# Nanobody substitutions against a Gemmatimonadota cupin

The target was a cupin domain-containing protein from Gemmatimonadota: MKVMDVSAAAAAAVSANPTRPATAVVHDTPAVRLVVFRIEPGQQVAPHTNPGTVLLTVLSGRGTISGDGETHEVGEGSLVAYSRGELHAMRAGAEPFCLLATIIHPA

The starting nanobody, numbered sequentially along its chain, was: EVQLVESGGGLVQTGDSLRLSCAASGSTDNIEVMAWFRQAPGKQRELVARVDKDGSIYYADFAKVRFTISRDTAKQTVYLQMSSLRPEDTAVYYCAVLQGFEWYWGQGTQVTVSS

The predicted pose of the binder on its target:
């Protein structure tokens, strides 16, 4: 059993480049990888893909999340479930936007 | 605002080929992705294929073998070469771009495949 404070991890995350979000890997096993993001206003995660199944859980703030042909504004408590191979893109709104990415590796 | 113009749709027979074109004009900065979607009567719109600005390509499973997406970056134009067309490919085909964090859509072009 492992208990993690993902909000504290997002707050403590660092980035070497002020234009890029702060990230931290909080759990990493052969089956699943958990990553926290803190995206400041003016920062974004550019369109990319992952071979696994990606779930994004909004921990705090509001932001914009895009997939294939869709764009949604989301806030705290929202869960975004991407299809395999779908584009992922995220951007903060007017305040810091903190996410937990749950990446389930392909079998 | 980016403007998208599709062309190349029409009525064809089973087994035919068809090439769709979509030209992007106006505000074309920050186009991250160019894509084709389709919508058959009574169905949800679905991704056919996309190409990103780095040239990486993704196809929906139904399109992998029979369809080819390509991009002419100098012309800001995306193409969809469709081969071995079947009646189930009958749909309105939409050009779309992801610019910034927003999707922009063409008017669509009808493709009808008869038996």
């Amino acid at each position: 059993m492992k208990v993690m404070d993902v909000s504290a991890a997002a707050a403590a995350a660092v980035s070497a480049n002020p234009t890029r979000p702060a990230t931290a890997v909080v759990h990493d096993t052969p089956a699943v990888r958990l990553v926290v993001f803190r995206i400041e206003p003016g920062q974004q995660v550019a369109p990319h893909t992952n071979p696994g199944t990606v779930l994004l859980t909004v921990l705090s703030g509001r932001g914009t999340i895009s997939g294939d042909g869709e764009t949604h504004e989301v806030g705290e408590g929202s869960l975004v479930a991407y299809s395999r191979g779908e584009l992922h893109a995220m951007r903060a709104g007017a305040e810091p936007f903190c996410l937990l990415a749950t990446i389930i590796h392909p079998a | 605002e980016v403007q998208l113009v599709e062309s190349g749709g029409g009525l064809v027979q089973t087994g035919d080929s068809l090439r769709l074109s979509c030209a992007a004009s106006g505000s074309t900065d920050n186009i991250e992705v160019m894509a084709w979607f389709r919508q058959a009567p009574g169905k949800q719109r679905e991704l056919v294929a996309r190409v990103d600005k780095d040239g990486s390509i993704y196809y929906a499973d139904f399109a992998k073998v029979r369809f080819t997406i390509s991009r002419d970056t100098a012309k800001q134009t995306v193409y969809l070469q469709m081969s071995s067309l079947r009646p189930e490919d009958t749909a309105v085909y939409y050009c779309a771009v992801l610019q910034g964090f927003e999707w922009y859509w063409g008017q669509g072009t009808q493709v009808t495949v008869s038996s």

All structures and binding outcomes here were predicted by computation, and none was measured.

Trial 1. With lysine in place of Glu32, asparagine in place of Tyr58 and asparagine in place of Phe101, the nanobody was predicted to behave as a severely compromised binder. It could not be placed reliably on the target. Originally, Glu32 in CDR1 lay against the target's Pro47, Tyr58 in CDR2 covered its Gly85, and Phe101 in CDR3 rested on its Gln44, Thr64, Ala89, Met90 and Arg91. Losing both aromatic rings probably removed much of the buried surface.

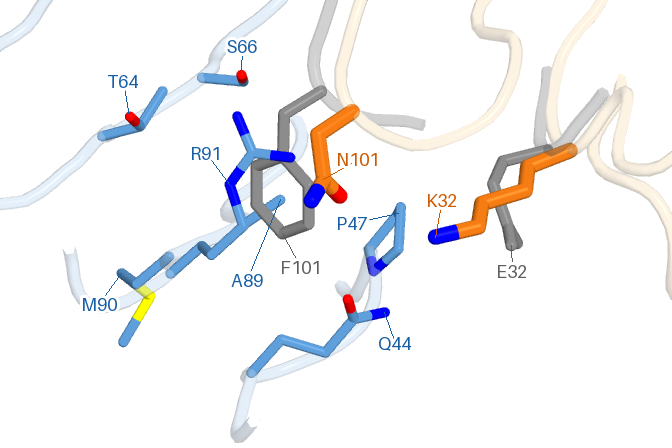
Asn101 and Lys32 overlaid on the earlier pose near the target's Gln44, Pro47 and Arg91, with old side chains gray, new ones orange and target residues blue. These views use one predicted model apiece and draw its polar contacts as dashes; a bond that most other predictions lack is treated as absent in the text.

Trial 2. A variant with serine in place of Arg50, arginine in place of Tyr58 and tyrosine in place of Phe101 fell far short of the current lead, still the starting design, in predicted binding. Arg50 in CDR2 had formed a salt bridge with the target's Asp68, hydrogen-bonded to its Gly85 backbone and leaned on its Leu87. Ser50 held no lasting contact. Arg58 took over the polar bonds but missed Leu87, while Tyr101 reached the target's Pro47 and left its Thr64, Met90 and Arg91.

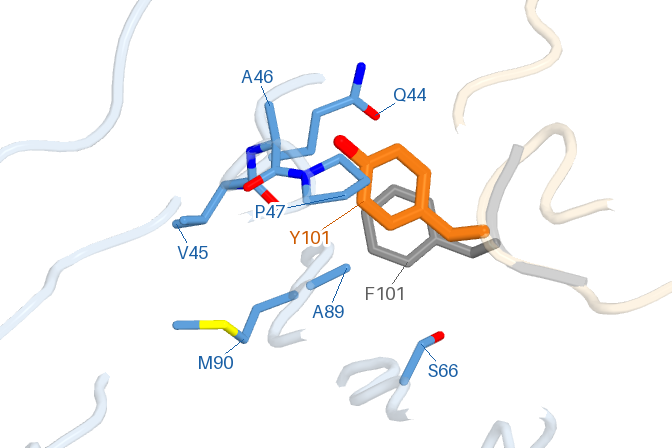
Tyrosine in place of Phe101, with the target's Gln44, Pro47, Ala89 and Met90.

Trial 3. Lysine in place of Arg50, histidine in place of Phe101 and aspartate in place of Trp103 brought a large predicted loss in affinity, with no dependable binding mode. Trp103 in CDR3 had lain along the target's Asp68, Gly69 and Glu70 and hydrogen-bonded to its Gly67 backbone. A carboxylate would seem ill suited to that acidic stretch, although the other substitutions could also have contributed.

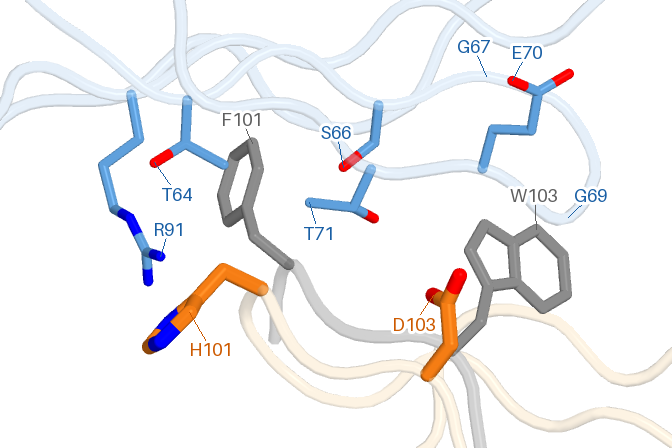
His101 and Asp103 overlaid on the earlier pose, with the target's Thr64, Gly67, Glu70 and Arg91.

Trial 4. With serine in place of Glu32, tyrosine in place of Phe101 and phenylalanine in place of Trp103, the design was modelled as a much poorer binder. Its position on the target was uncertain, even though both CDR3 residues stayed aromatic. Phenylalanine lacks the indole NH that presumably bonded to the target's Gly67, and tyrosine adds a hydroxyl that needs room and a partner.

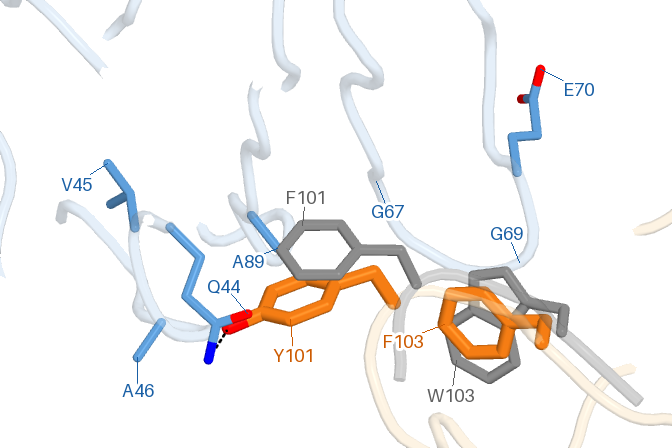
Tyr101 and Phe103 with the target's Gln44, Gly67, Glu70 and Ala89.

Trial 5. The variant carrying glutamine in place of Tyr58, leucine in place of Phe101 and serine in place of Glu102 underperformed the current lead in predicted binding. Leu101 kept the backbone hydrogen bonds to the target's Ser66 and Thr71 and still met its Ala89, Met90 and Arg91, but lost Gln44 and Thr64. Gln58 only grazed the target's Gly85, and CDR3 position 102 stayed at the fringe, near the target's Thr71. Thinner packing where the rings had been was the likely cost.

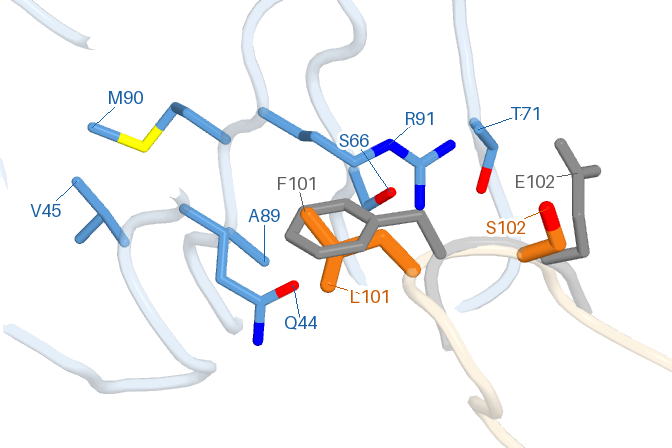
Leu101 and Ser102 with the target's Ser66, Thr71, Ala89 and Arg91.

Trial 6. With leucine in place of Glu32 and asparagine in place of Gly100, the nanobody showed a predicted gain in affinity. Leu32 offered a nonpolar side chain to the target's Pro47, and Asn100 in CDR3 brushed its Arg91, where glycine had made no stable contact. The binder's Val33 also reached Pro47, Leu98 shifted from Pro47 to the target's Ser66, and Trp103 added a hydrogen bond to the target's Glu70 backbone. A slight reseating of the loops may have helped. This became the current lead.

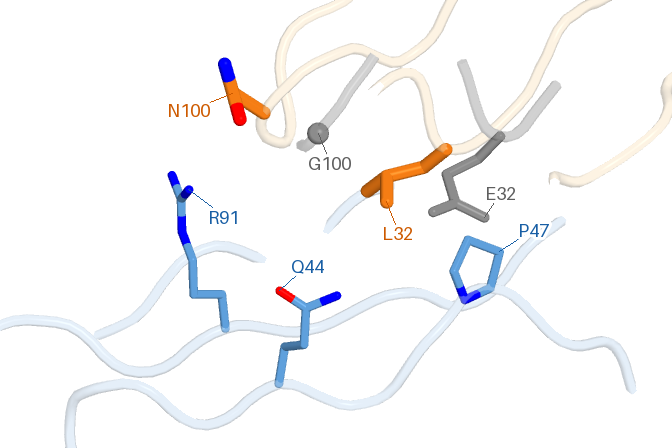
Leu32 and Asn100 with the target's Gln44, Pro47 and Arg91.

Trial 7. With glutamate in place of Leu32, phenylalanine in place of Tyr58 and phenylalanine in place of Leu98, the design behaved computationally as an improved binder. Phe98 in CDR3 spanned the target's Pro47, Ser66 and Ala89, where leucine had met only Ser66, so the broader ring plausibly filled this partly nonpolar patch better. Glu32 and Phe58 kept their predecessors' contacts, while the recent links from Val33 to the target's Pro47 and from Trp103 to its Glu70 backbone disappeared. All three substitutions were carried forward, along with Asn100.

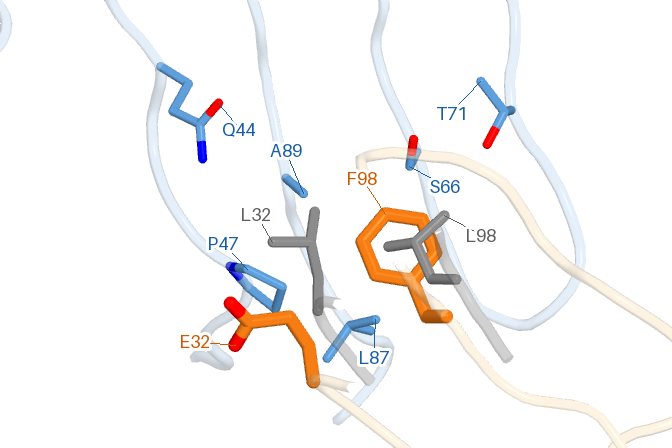
Phe98 and Glu32 with the target's Pro47, Ser66, Leu87 and Ala89.

Trial 8. Predicted binding of a variant with tyrosine in place of Glu32, histidine in place of Arg50 and tyrosine in place of Phe98 lagged far behind the current lead. Both tyrosines reached the target's Leu87 and gained hydrogen bonds, Tyr32 to its Pro47 backbone and Tyr98 to its Ser66. His50, however, kept only the bond to the target's Gly85. The binder's Val33 left Leu87, and framework Leu47 left the target's Asp68. Losing the Asp68 salt bridge and the packing around it probably outweighed the additions.

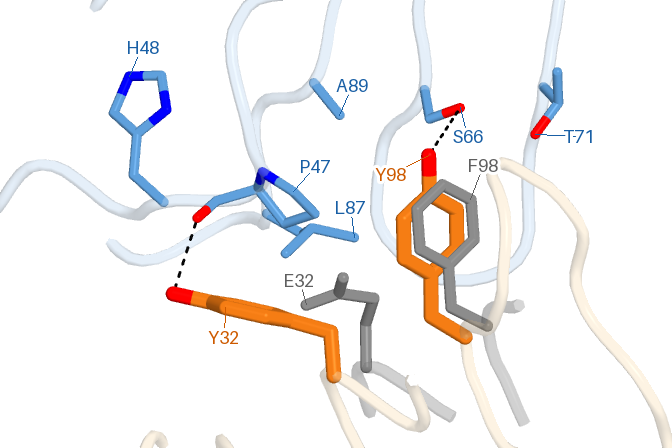
Tyr98 and Tyr32 with the target's Pro47, Ser66 and Leu87.

Trial 9. Threonine in place of Arg50 together with tyrosine in place of Phe101 caused a steep drop in computed affinity. No convincing complex emerged. Threonine is short and neutral, so it could not reproduce the salt bridge to the target's Asp68, though its effect could not be separated from that of the tyrosine.

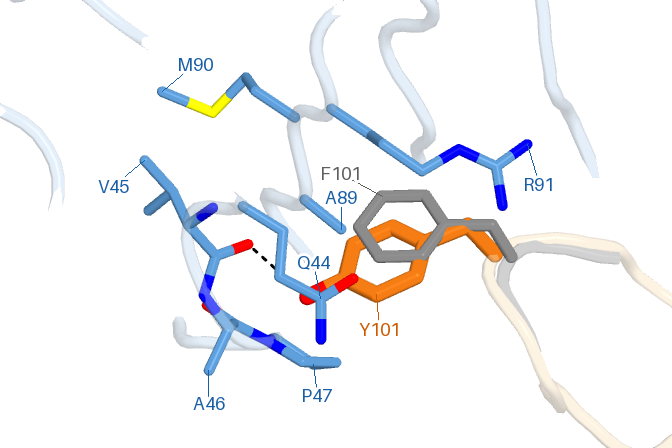
Tyrosine in place of Phe101, with the target's Gln44, Ala89, Met90 and Arg91.

Trial 10. With glycine in place of Glu32, alanine in place of Arg50 and glutamine in place of Phe98, the nanobody was expected to be a far weaker binder. The modelling settled on no clear orientation. Each CDR had given up a side chain that met the target, presumably leaving its Pro47 less covered and its Asp68 without a countercharge.

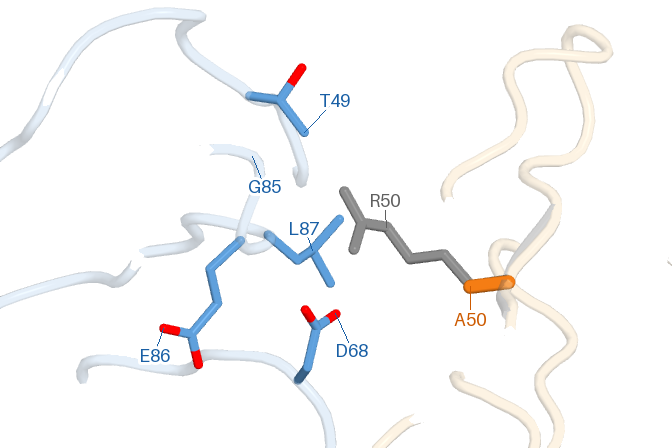
Alanine in place of Arg50, overlaid on the earlier pose beside the target's Asp68, Gly85 and Leu87.

Trial 11. The variant with glycine in place of Arg50, glycine in place of Phe58 and leucine in place of Phe101 badly underperformed the current lead in predicted binding. It found no trustworthy fit. The glycines stripped CDR2 of the side chains that had met the target's Asp68, Gly85 and Leu87, which may explain why this fared worse than the earlier Leu101 variant.

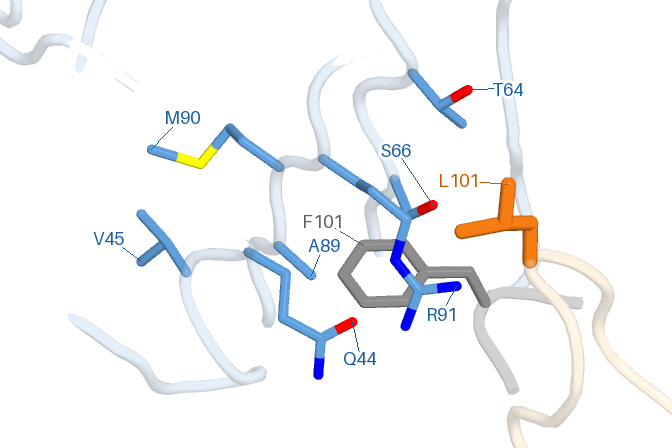
Leucine in place of Phe101, with the target's Gln44, Thr64, Ala89 and Arg91.

Trial 12. Serine in place of Glu32, lysine in place of Arg50 and alanine in place of Asn100 gave a predicted loss in affinity. Ser32 still met the target's Pro47, and Ala100 skimmed its Arg91 as asparagine had. Lys50 preserved the Asp68 salt bridge and the Gly85 hydrogen bond but lost the target's Leu87, which Trp103 now touched, and the binder's Leu47 came away from Asp68. This suggested that arginine's flat guanidinium supplied useful packing as well as charge.

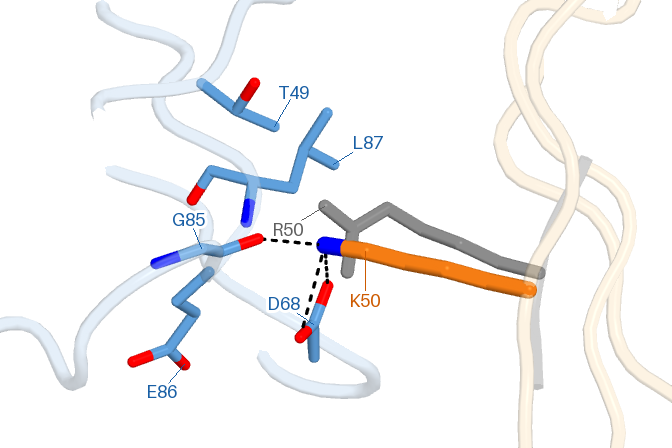
Lysine in place of Arg50, with the target's Asp68, Gly85 and Leu87.

Trial 13. With isoleucine in place of Val33, asparagine in place of Arg50 and tyrosine in place of Phe101, the design was computed to be a heavily compromised binder. Its placement was unresolved. Val33 in CDR1 had shared the target's Leu87 with Arg50, and isoleucine kept that nonpolar character. The likelier trouble was the neutral Asn50, the tyrosine, or both.

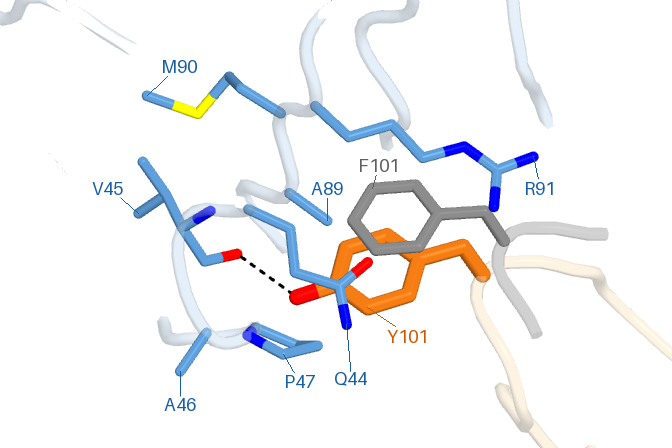
Tyrosine in place of Phe101, with the target's Gln44, Pro47, Ala89 and Arg91.

Trial 14. A variant with alanine in place of Val33, methionine in place of Asp52 and isoleucine in place of Gln99 outperformed the current lead in predicted binding. Asp52 in CDR2 had made no consistent contact, whereas Met52 lay across the target's Pro47, His48, Thr49 and Leu87. Ala33 drew back from Leu87, perhaps making room for this flexible, nonpolar side chain, and Ile99 in CDR3 stayed clear of the target, like the glutamine before it. Asn100 also gained a hydrogen bond to the target's Arg91, and Phe101 regained its contact with the target's Thr64. Methionine was the likeliest contributor, and all three substitutions were carried forward.

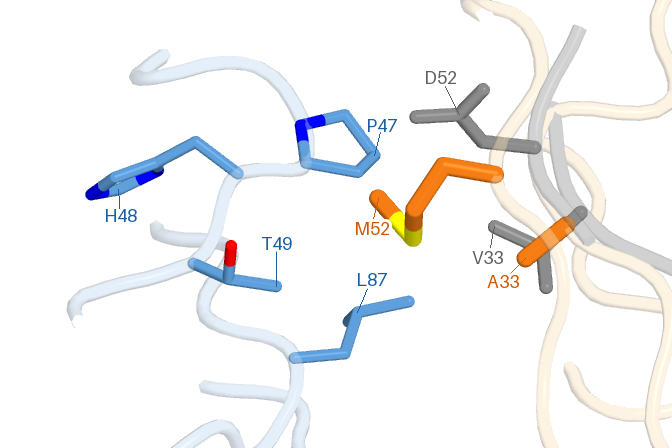
Met52 and Ala33 with the target's Pro47, His48, Thr49 and Leu87.

Trial 15. With lysine in place of Arg50 and asparagine in place of Trp103, predicted affinity fell sharply. Lys50 again kept the polar bonds while losing the target's Leu87, and the binder's Leu47 again left the target's Asp68. Asn103 touched only the target's Gly69, giving up the Gly67 hydrogen bond and the packing on Asp68 and Glu70. The missing indole may explain why this loss was larger than in trial 12.

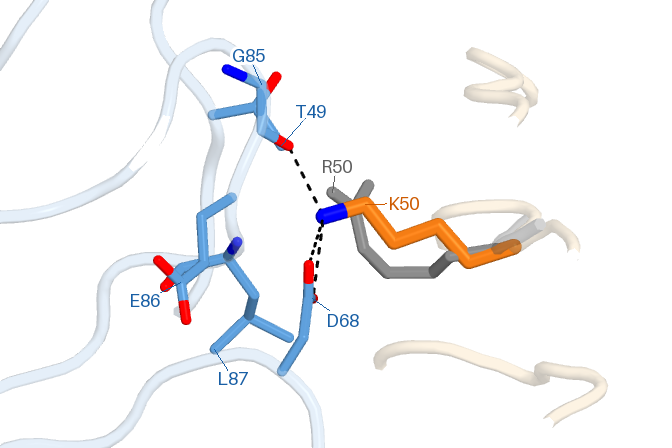
Lysine in place of Arg50, with the target's Thr49, Asp68, Gly85 and Leu87.

Trial 16. With glutamine in place of Asn100 and serine in place of Phe101, the nanobody was predicted to behave as a poorer binder. Gln100 lost the hydrogen bond to the target's Arg91, but Ser101 formed one of its own and kept the backbone bond to the target's Thr71. Trp103 also reached the target's Leu87. Those contacts apparently could not replace the ring's packing across the target's Gln44, Thr64, Ala89, Met90 and Arg91.

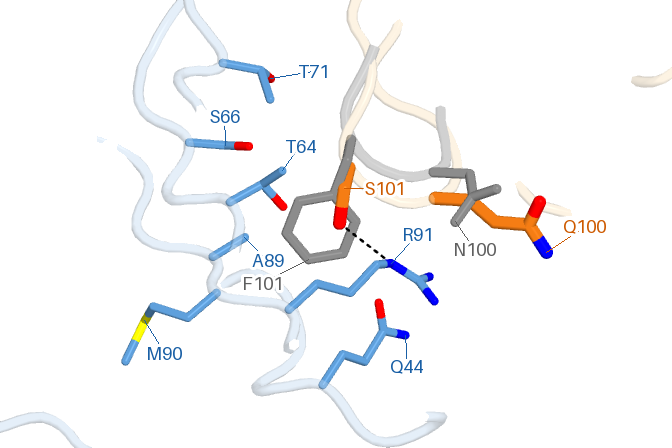
Ser101 and Gln100 with the target's Gln44, Thr71, Ala89 and Arg91.

Trial 17. The variant with alanine in place of Asn100 and lysine in place of Glu102 paralleled the current lead in predicted binding. Ala100 gave up the hydrogen bond to the target's Arg91, and Lys102, despite its reversed charge, grazed the target's Thr71 just as glutamate had. Both positions seemed tolerant, unless their effects cancelled. Neither substitution was kept.

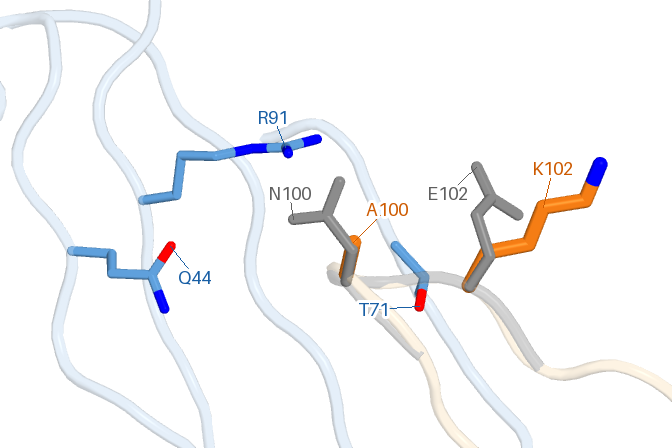
Ala100 and Lys102 with the target's Gln44, Thr71 and Arg91.

Trial 18. Asparagine in place of Arg50, asparagine in place of Phe58 and isoleucine in place of Trp103 led to a large expected loss in affinity. No credible docking remained. The substitutions removed the countercharge for the target's Asp68, the ring over its Arg84 and Gly85, and the indole along its Gly67 to Glu70, which probably left too little to anchor that side of the interface.

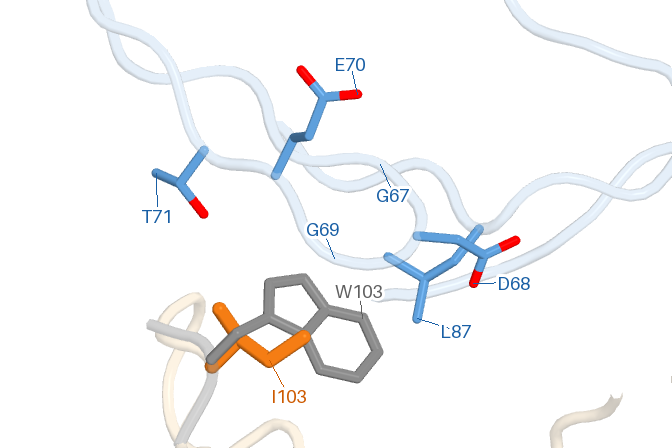
Isoleucine in place of Trp103, overlaid on the earlier pose beside the target's Gly67, Asp68, Gly69 and Glu70.

The best design overall came from trial 14. It differed from the start by Ala33, Met52, Phe58, Phe98, Ile99 and Asn100, and it was predicted to bind far better, through a confidently modelled interface.

Its sequence was: EVQLVESGGGLVQTGDSLRLSCAASGSTDNIEAMAWFRQAPGKQRELVARVMKDGSIFYADFAKVRFTISRDTAKQTVYLQMSSLRPEDTAVYYCAVFINFEWYWGQGTQVTVSS

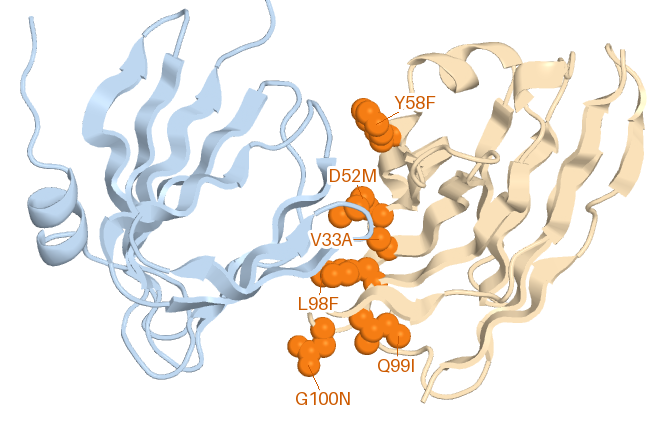
The final complex, with the target pale blue, the binder pale orange and the side chains that differ from the start shown as orange spheres.

The predictions favored a binder built around Arg50, Phe101 and Trp103. Arginine paired with the target's Asp68 while reaching its Gly85 and Leu87. Phenylalanine covered the strand surface around the target's Ala89, Met90 and Arg91, and tryptophan lay along its Gly67 to Glu70, supported by framework Phe37, Leu47 and Trp105. Every variant that replaced one of these three anchors fared worse, even with a similar residue, although each also carried other substitutions.

Around that core, the predictions favored nonpolar coverage of the target's Pro47 and Leu87, supplied by methionine at binder position 52, beside a small residue at 33, and by phenylalanine at 98. They also favored an aromatic ring at 58 over the target's Gly85. Binder positions 32, 100 and 102 appeared more forgiving. The changes to avoid were removing the positive charge at 50, shrinking the aromatic anchors, and trading broad packing for an extra hydrogen bond.